The target, a DUF5666 domain-containing protein from Verrucomicrobiota: MFRRWCAAVALLGLTLASLPAEPAPLAQYDQVEIAPTKTSIYIGRVAMTLPPFVRQNGTYTSTYSAHVFPYFFLNEQGRLSIDVSDSQLRALERGERIEFHGLAHNTHGEERRVEGTATPADADSGKIKVRVFVSKRIQLIFNTTYRFRRASES

The starting binder, a 68-residue minibinder: EDIVFDANKDGNPESERAAAILVLAEMIEIALERHPKNGESYESTRAQIRQMLYFFLKFLREAEEEEQ

Backbone model:
Amino acid sequence: MFRRWCAAVALLGLTLASLPAEPAPLAQYDQVEIAPTKTSIYIGRVAMTLPPFVRQNGTYTSTYSAHVFPYFFLNEQGRLSIDVSDSQLRALERGERIEFHGLAHNTHGEERRVEGTATPADADSGKIKVRVFVSKRIQLIFNTTYRFRRASES
Amino acid sequence: EDIVFDANKDGNPESERAAAILVLAEMIEIALERHPKNGESYESTRAQIRQMLYFFLKFLREAEEEEQ
């Protein structure tokens, strides 16, 4: 009769002690970091830097700074908004690639369409490929990385 | 018609020259479009275009030297 009591205690202990710590849902992170990135335009170079994005109502918002070397009069700053729904965040959690869309508004009053894909590498990070529509005929492709974070990390 | 710059994909010298010409043209268009919005003088806009042409010519010269 040794078997039934030992099995019951072990099974109960396994279910209580072995409950996995759930990874935090991506929607619980309040910020997303985008690594600085650059691309060549052959007669120059465009470097992009952005502070962490903050999420509100399915939209991630930040500012951006585009430095166009050596044509500094083409330097551009503005605001960037990227739409990522809760269902898209859950798809990222499952390791699925998502497509996202956004808009940039620069300080010259110009609007730029932004489109891209995010490909998970880890639970909270991955790669992004971003297409920026600079003009009717010119699109720039930036390849960089994302990482979800909390603003109070220290 | 529509040209997509993906500098990470294109290593062909002929394609790079064509892309550089297009970028030059589009940068000139941007400078001309912004001139009335920024309140810039005609002289300032001309100087910006000359700078773009200078660096384009420098790019062509450096590319020619590398091909030797």

The site combined a strand edge with a mostly hydrophobic patch. A short binder strand paired with target R137, Q139 and I141, while two binder helices lay across target Y42, I43, Y71, F73 and L74. Charged target residues, including E76, E110 and K129, lined the margins. All structures and binding effects here were computed rather than measured, and they could be mistaken. Each design was made from the best one so far, the parent, and compared with it.

Introducing M52F in the binder's second helix was predicted to lower binding. M52 had rested against target Y71 and F73, but with phenylalanine there was no reliable model of the complex. A rigid ring may have been too bulky for a space that a flexible methionine could fit. The parent stayed.

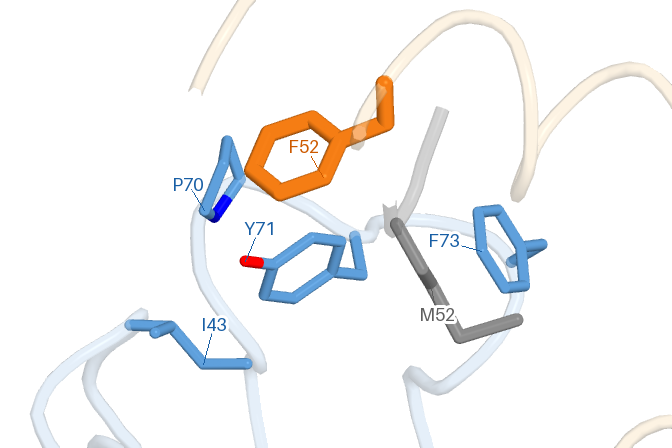
M52F overlaid on the parent's pose near target Y71 and F73, with the old side chain gray, the new one orange and target residues blue. Dashes in these pictures mark polar contacts in a single prediction; the text counts only contacts that most of the models share.

The next design paired R34Y with R50A, and the predicted consequence for complex formation was a loss. In the first helix, R34 had formed salt bridges with target E76 and E110 and leaned on H108, while R50, in the second, had no steady contact. The mutant could not be placed confidently on the target. Tyrosine may suit that charged spot poorly, or R50 may have supported the binder's own helix; the pair left both possibilities open.

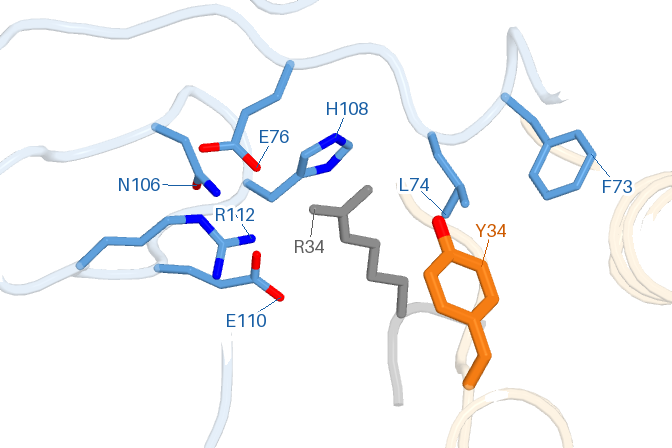
R34Y overlaid on the parent's pose near target E76, H108 and E110.

Relative to the parent, R34K seemed to leave predicted complex formation unaffected. Lysine kept the positive charge but held none of arginine's contacts steadily. The salt bridges to target E76 and E110 therefore looked dispensable, perhaps because nearby target R112 partly offset their benefit by repelling the arginine. With no improvement, R34 was retained.

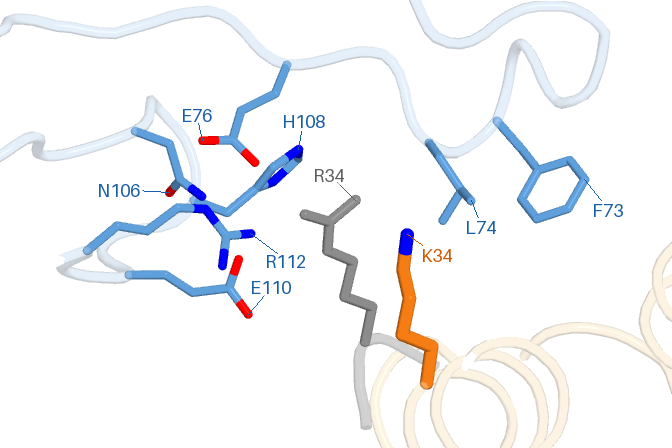
R34K with target E76, H108, E110 and R112.

Introducing M52A was expected to leave binding intact. Alanine still touched target Y71 but no longer reached F73. Small shifts elsewhere included binder I30 meeting target L74 and binder E26 losing its salt bridge to target R137. Position 52 apparently tolerated shrinking better than it tolerated a ring. The parent was unchanged.

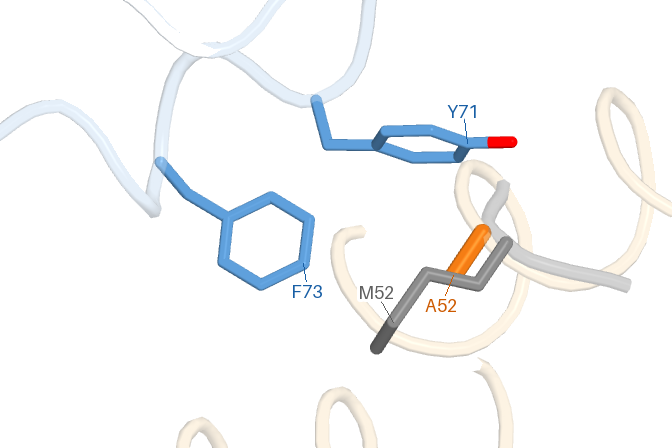
M52A beside target Y71 and F73.

For K9F, in the loop after the binder's strand, the prediction was no real difference. Lysine had made no lasting contact, whereas phenylalanine settled against target Y42. The salt bridge between binder E26 and target R137 disappeared again. An extra aromatic contact was evidently no guarantee of a better design, and K9 stayed.

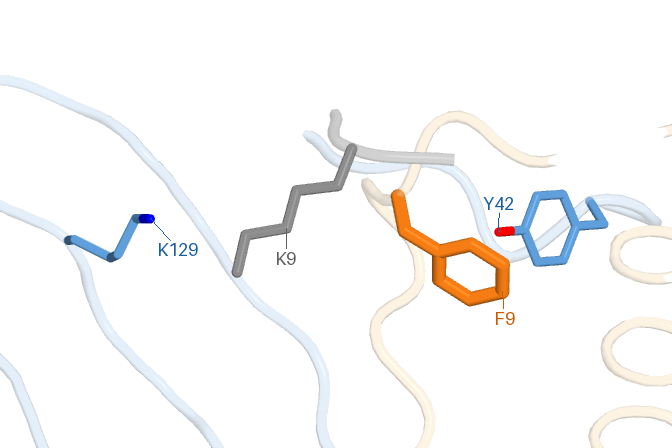
K9F with target Y42 and K129.

Compared with the parent, M27I appeared neutral for modelled complex formation. Methionine, in the first helix, had spanned target I43, Y71 and L74. The shorter, branched isoleucine gave up I43, while binder I30 and A31 picked up target L74 and F73, which may have compensated. The mutation was not carried forward.

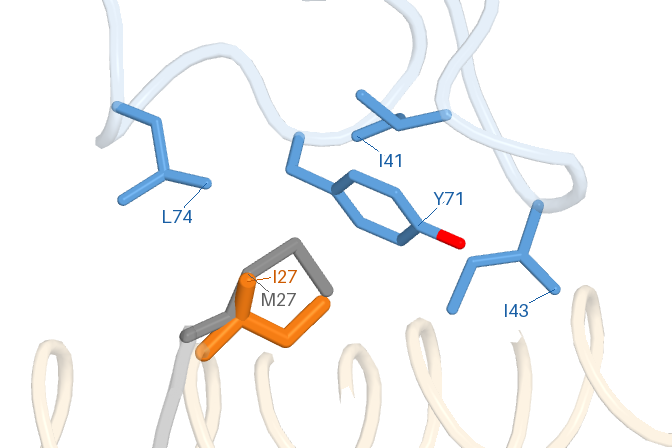
M27I among target I43, Y71 and L74.

Introducing E1K and F56Y together was predicted to leave binding about the same. At the binder's N-terminus, E1 had only grazed target R137, and lysine found no steady partner. In the second helix, tyrosine rested on target I43, which F56 had merely brushed. These modest changes left the parent in place.

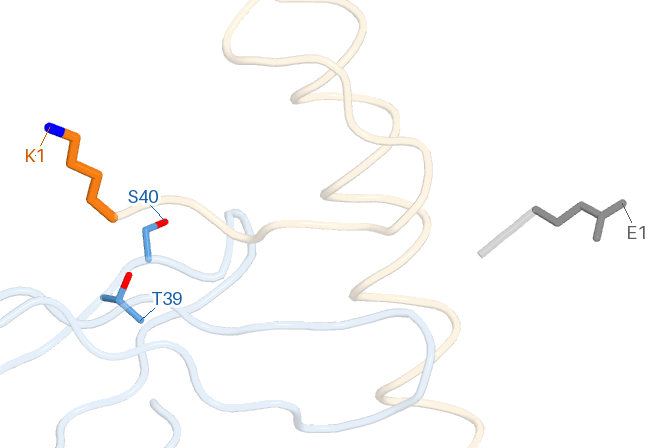
E1K with target T39 and S40, the old binder overlaid on the new pose.

Then came F55I, with little predicted consequence for the complex. Both side chains lay against target P70 and Y71, suggesting that this second-helix position could be served by a hydrophobic group without an aromatic ring. F55 was kept.

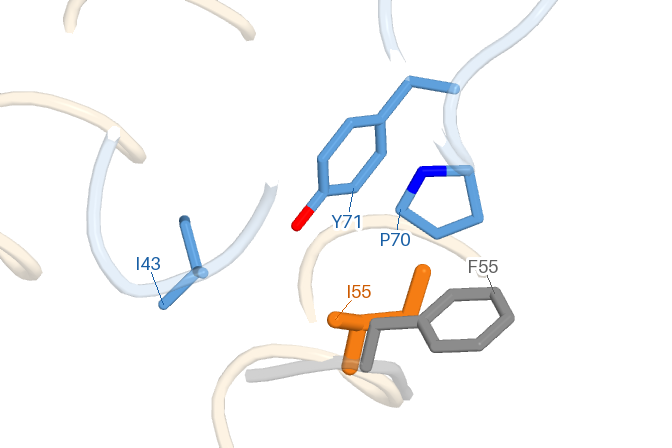
F55I against target P70 and Y71.

Relative to the parent, D6M with L24H seemed to disfavor the predicted complex. Just past the binder's strand, D6 had formed a salt bridge with target K129 and touched I141; L24, in the first helix, had scarcely reached target I43. No dependable bound pose emerged for the mutant. Removing the charge or putting polar histidine in place of leucine could each have mattered, and both were discarded.

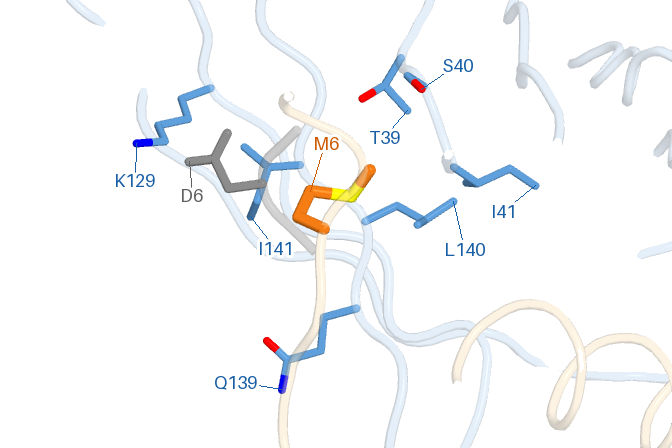
D6M overlaid on the parent's pose near target K129 and I141.

Introducing V23M was predicted to raise binding. From the first helix, valine had contacted target I41 and I43. Methionine kept both and extended to I138, while binder D2 gained a contact with target Q139. The longer, flexible side chain probably filled the hydrophobic space between these isoleucines more completely, and methionine also tends to suit a helix better than valine. This design became the parent.

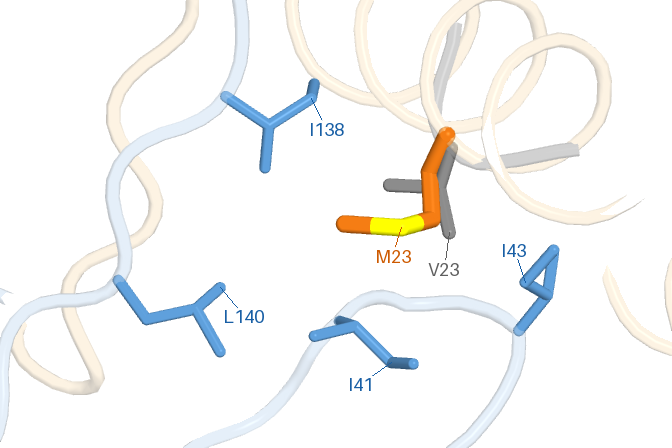
V23M among target I41, I43 and I138.

D2T and I3V came together at the start of the binder's strand, and their predicted consequence was a gain. D2 had touched target R137 and hydrogen-bonded to Q139; threonine stayed against Q139 but bonded to the backbone of K136 instead. Valine preserved the backbone pairing with R137 and Q139 while giving up isoleucine's contact with I138. Binder A7 also lost a backbone hydrogen bond to target T39. Threonine and valine both favor extended backbones, which may have helped, but neither mutation could be credited alone. Both were carried forward.

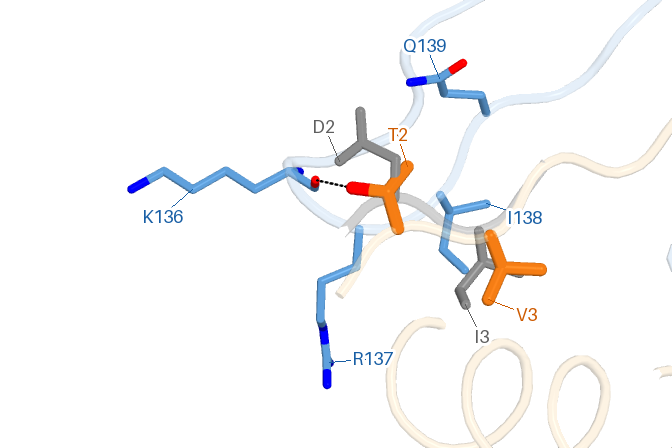
D2T and I3V alongside target K136, R137, I138 and Q139.

Against this new parent, L24A seemed to disfavor the modelled complex strongly. The contacts did little to explain it: leucine and alanine both only skimmed target I43, and the one loss elsewhere was binder E26 resting on target S135. Leucine may instead have braced the binder's own helices, a role that would also fit the earlier result with L24H. L24 stayed.

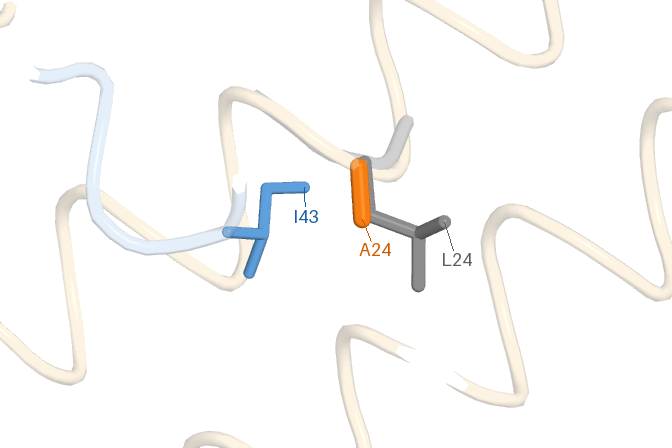
L24A near target I43.

Introducing E1D with F5I was expected to lower binding. Either acid at position 1 made only glancing contact with target R137. On the strand, F5 had nestled among target I41, Y42, I138 and L140. Isoleucine maintained the backbone hydrogen bonds to Q139 and I141 but fell short of I138. Poorer filling of this pocket was a plausible cause, although F5I was not tested alone. The pair was dropped.

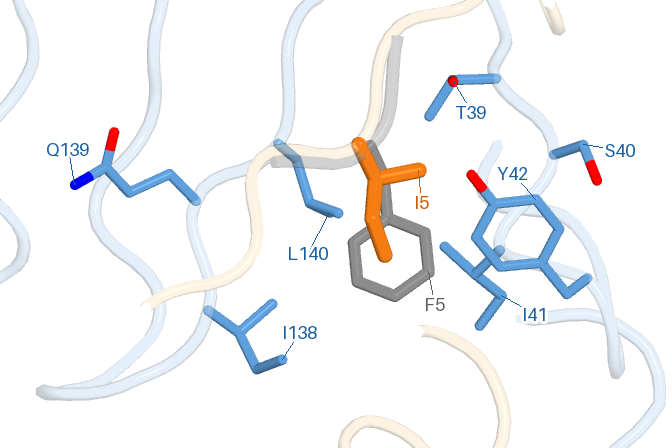
F5I among target I41, Y42, I138 and L140.

For A7D, in the loop following the strand, the computed consequence was a gain. Alanine had hardly touched target T39 and S40. Aspartate formed a salt bridge with K38, rested against T39 and hydrogen-bonded to the backbone of S40. A short acidic side chain seemed well matched to this polar edge, where it could meet both a positive charge and the backbone. The design became the parent.

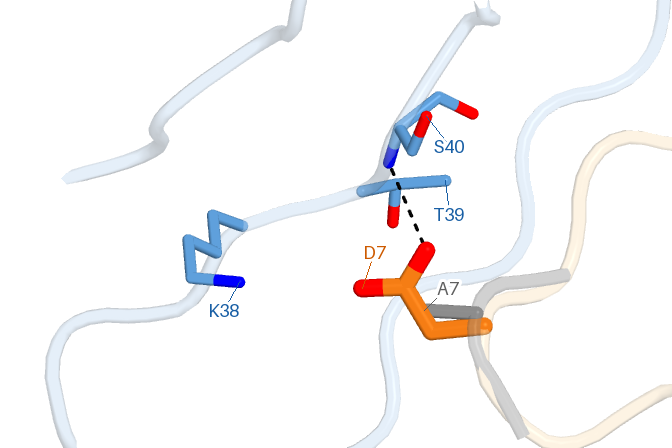
A7D with target K38, T39 and S40.

Relative to that parent, F5Y with F59K seemed to disfavor predicted complex formation sharply. Tyrosine kept the strand pairing and most of the pocket but lost target Y42. In the second helix, lysine still lay against target Y42 and I43, as F59 had, though it brought a charge to a hydrophobic surface. Binder A20 replaced A19 against Y42, hinting at a shift in the fit. This design alone could not separate the two mutations, and neither was kept.

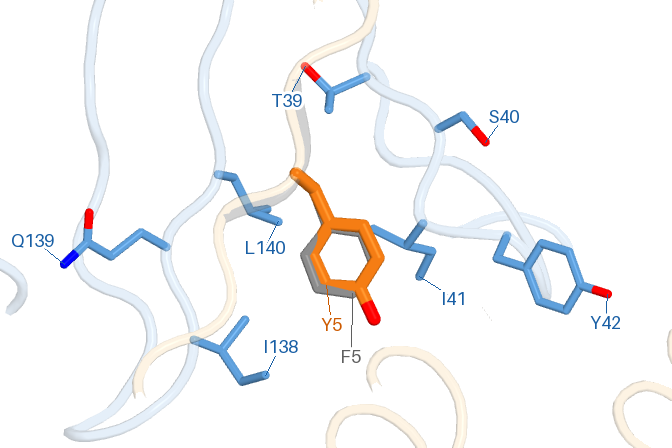
F5Y among target I41, Y42, I138 and L140.

Introducing E16K and M52V was predicted to leave binding intact. Position 16, in the first helix, touched target Y42 with either charge, and valine preserved methionine's contacts with target Y71 and F73. Binder E26 lost its hydrogen bond to target S135, and binder R34 its salt bridge to target E76, at no evident net cost. The parent remained.

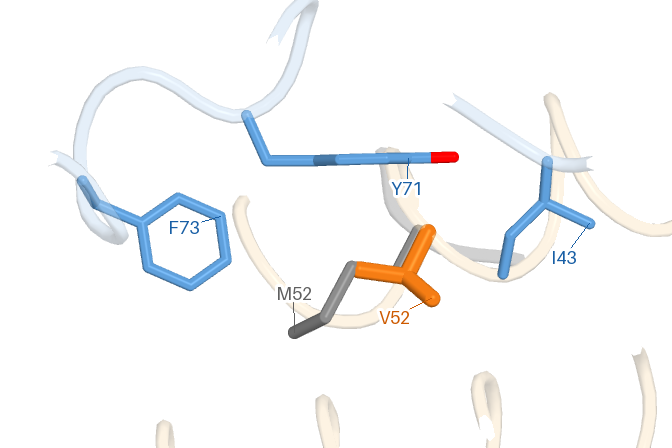
M52V with target Y71 and F73.

F59K was then made by itself, and the predicted consequence was a large loss. Lysine still reached target Y42 and I43, but the surrounding contacts frayed: binder F5 and A19 lost Y42, and binder M23 lost I43, although binder A20 gained Y42. The phenylalanine ring probably held this hydrophobic cluster together in a way that a slender, charged side chain could not. F59K was thus enough to account for the earlier double mutant's decline, and F59 stayed.

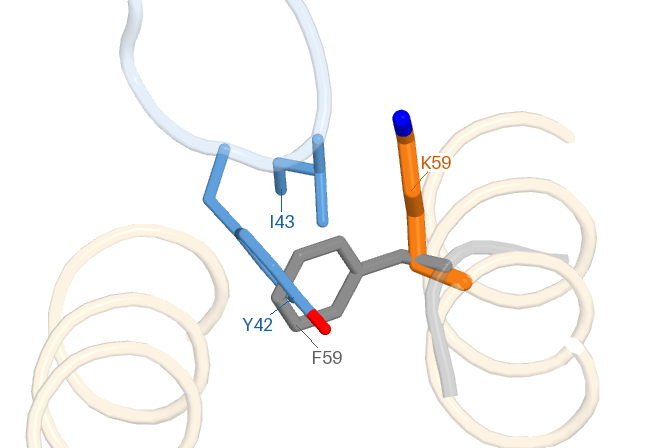
F59K against target Y42 and I43.

Compared with the parent, D6N seemed to disfavor the modelled complex. Asparagine, nearly the same shape as aspartate, retained the contact with target I141 and the hydrogen bond to N143, but lost the salt bridge to K129. A new backbone hydrogen bond from binder D7 to target T39 did not make up for it. This pointed to the negative charge, which D6M had also removed, and D6 was retained.

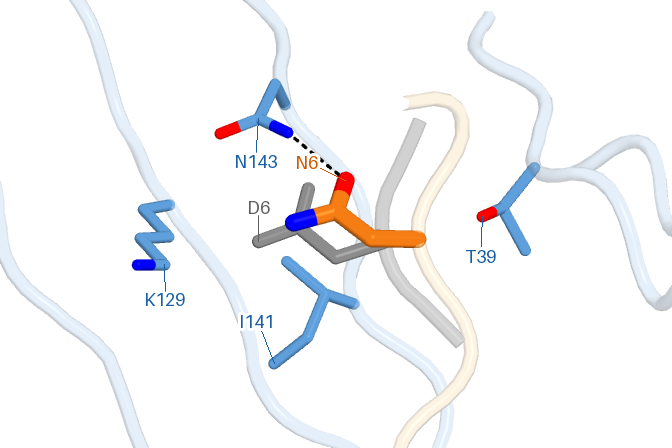
D6N with target K129, I141 and N143.

Introducing F5Y alone was expected to leave binding about the same. Tyrosine reproduced phenylalanine's strand pairing and its contacts with target I41, Y42, I138 and L140. Elsewhere, binder L22 met target R137 and I138, and binder R34 let go of target E76. The pocket apparently accepted the added hydroxyl, further implicating F59K in the double mutant. The parent stayed.

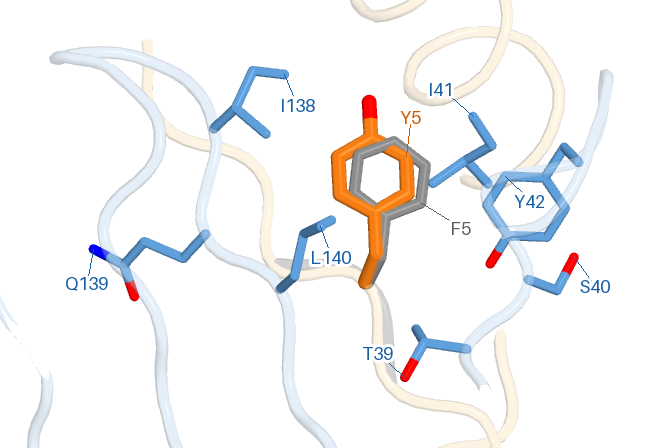
F5Y with target I41, Y42, I138 and L140.

The best design overall carried D2T, I3V, A7D and V23M. It was predicted to bind far better than the start, with a confidently modelled interface.

Its sequence: ETVVFDDNKDGNPESERAAAILMLAEMIEIALERHPKNGESYESTRAQIRQMLYFFLKFLREAEEEEQ

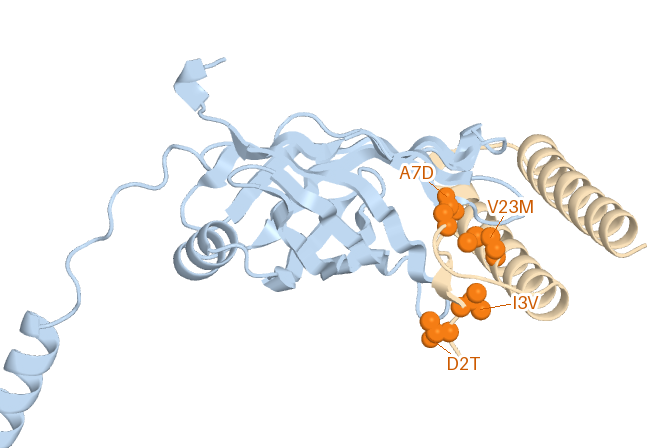
The final complex, with the target pale blue, the binder pale orange and the side chains that differ from the start as orange spheres.

For this target, the predictions favor a binder strand paired with target R137, Q139 and I141, with threonine and valine together at binder positions 2 and 3. Beside it, they favor a well-filled hydrophobic cluster: phenylalanine or tyrosine at 5, methionine at 23 reaching target I41, I43 and I138, and phenylalanine at 59 over target Y42 and I43. Aspartates at 6 and 7 suit target K129 and K38, and leucine at 24 is worth keeping despite its slight contact.

Around target P70, Y71, F73 and L74, the predictions allow more freedom, accepting isoleucine at binder positions 27 and 55 and smaller hydrophobic residues at 52. The salt bridges from position 34 appear optional. The changes to avoid are phenylalanine at 52, a neutral residue at 6 and, above all, alanine at 24 or lysine at 59.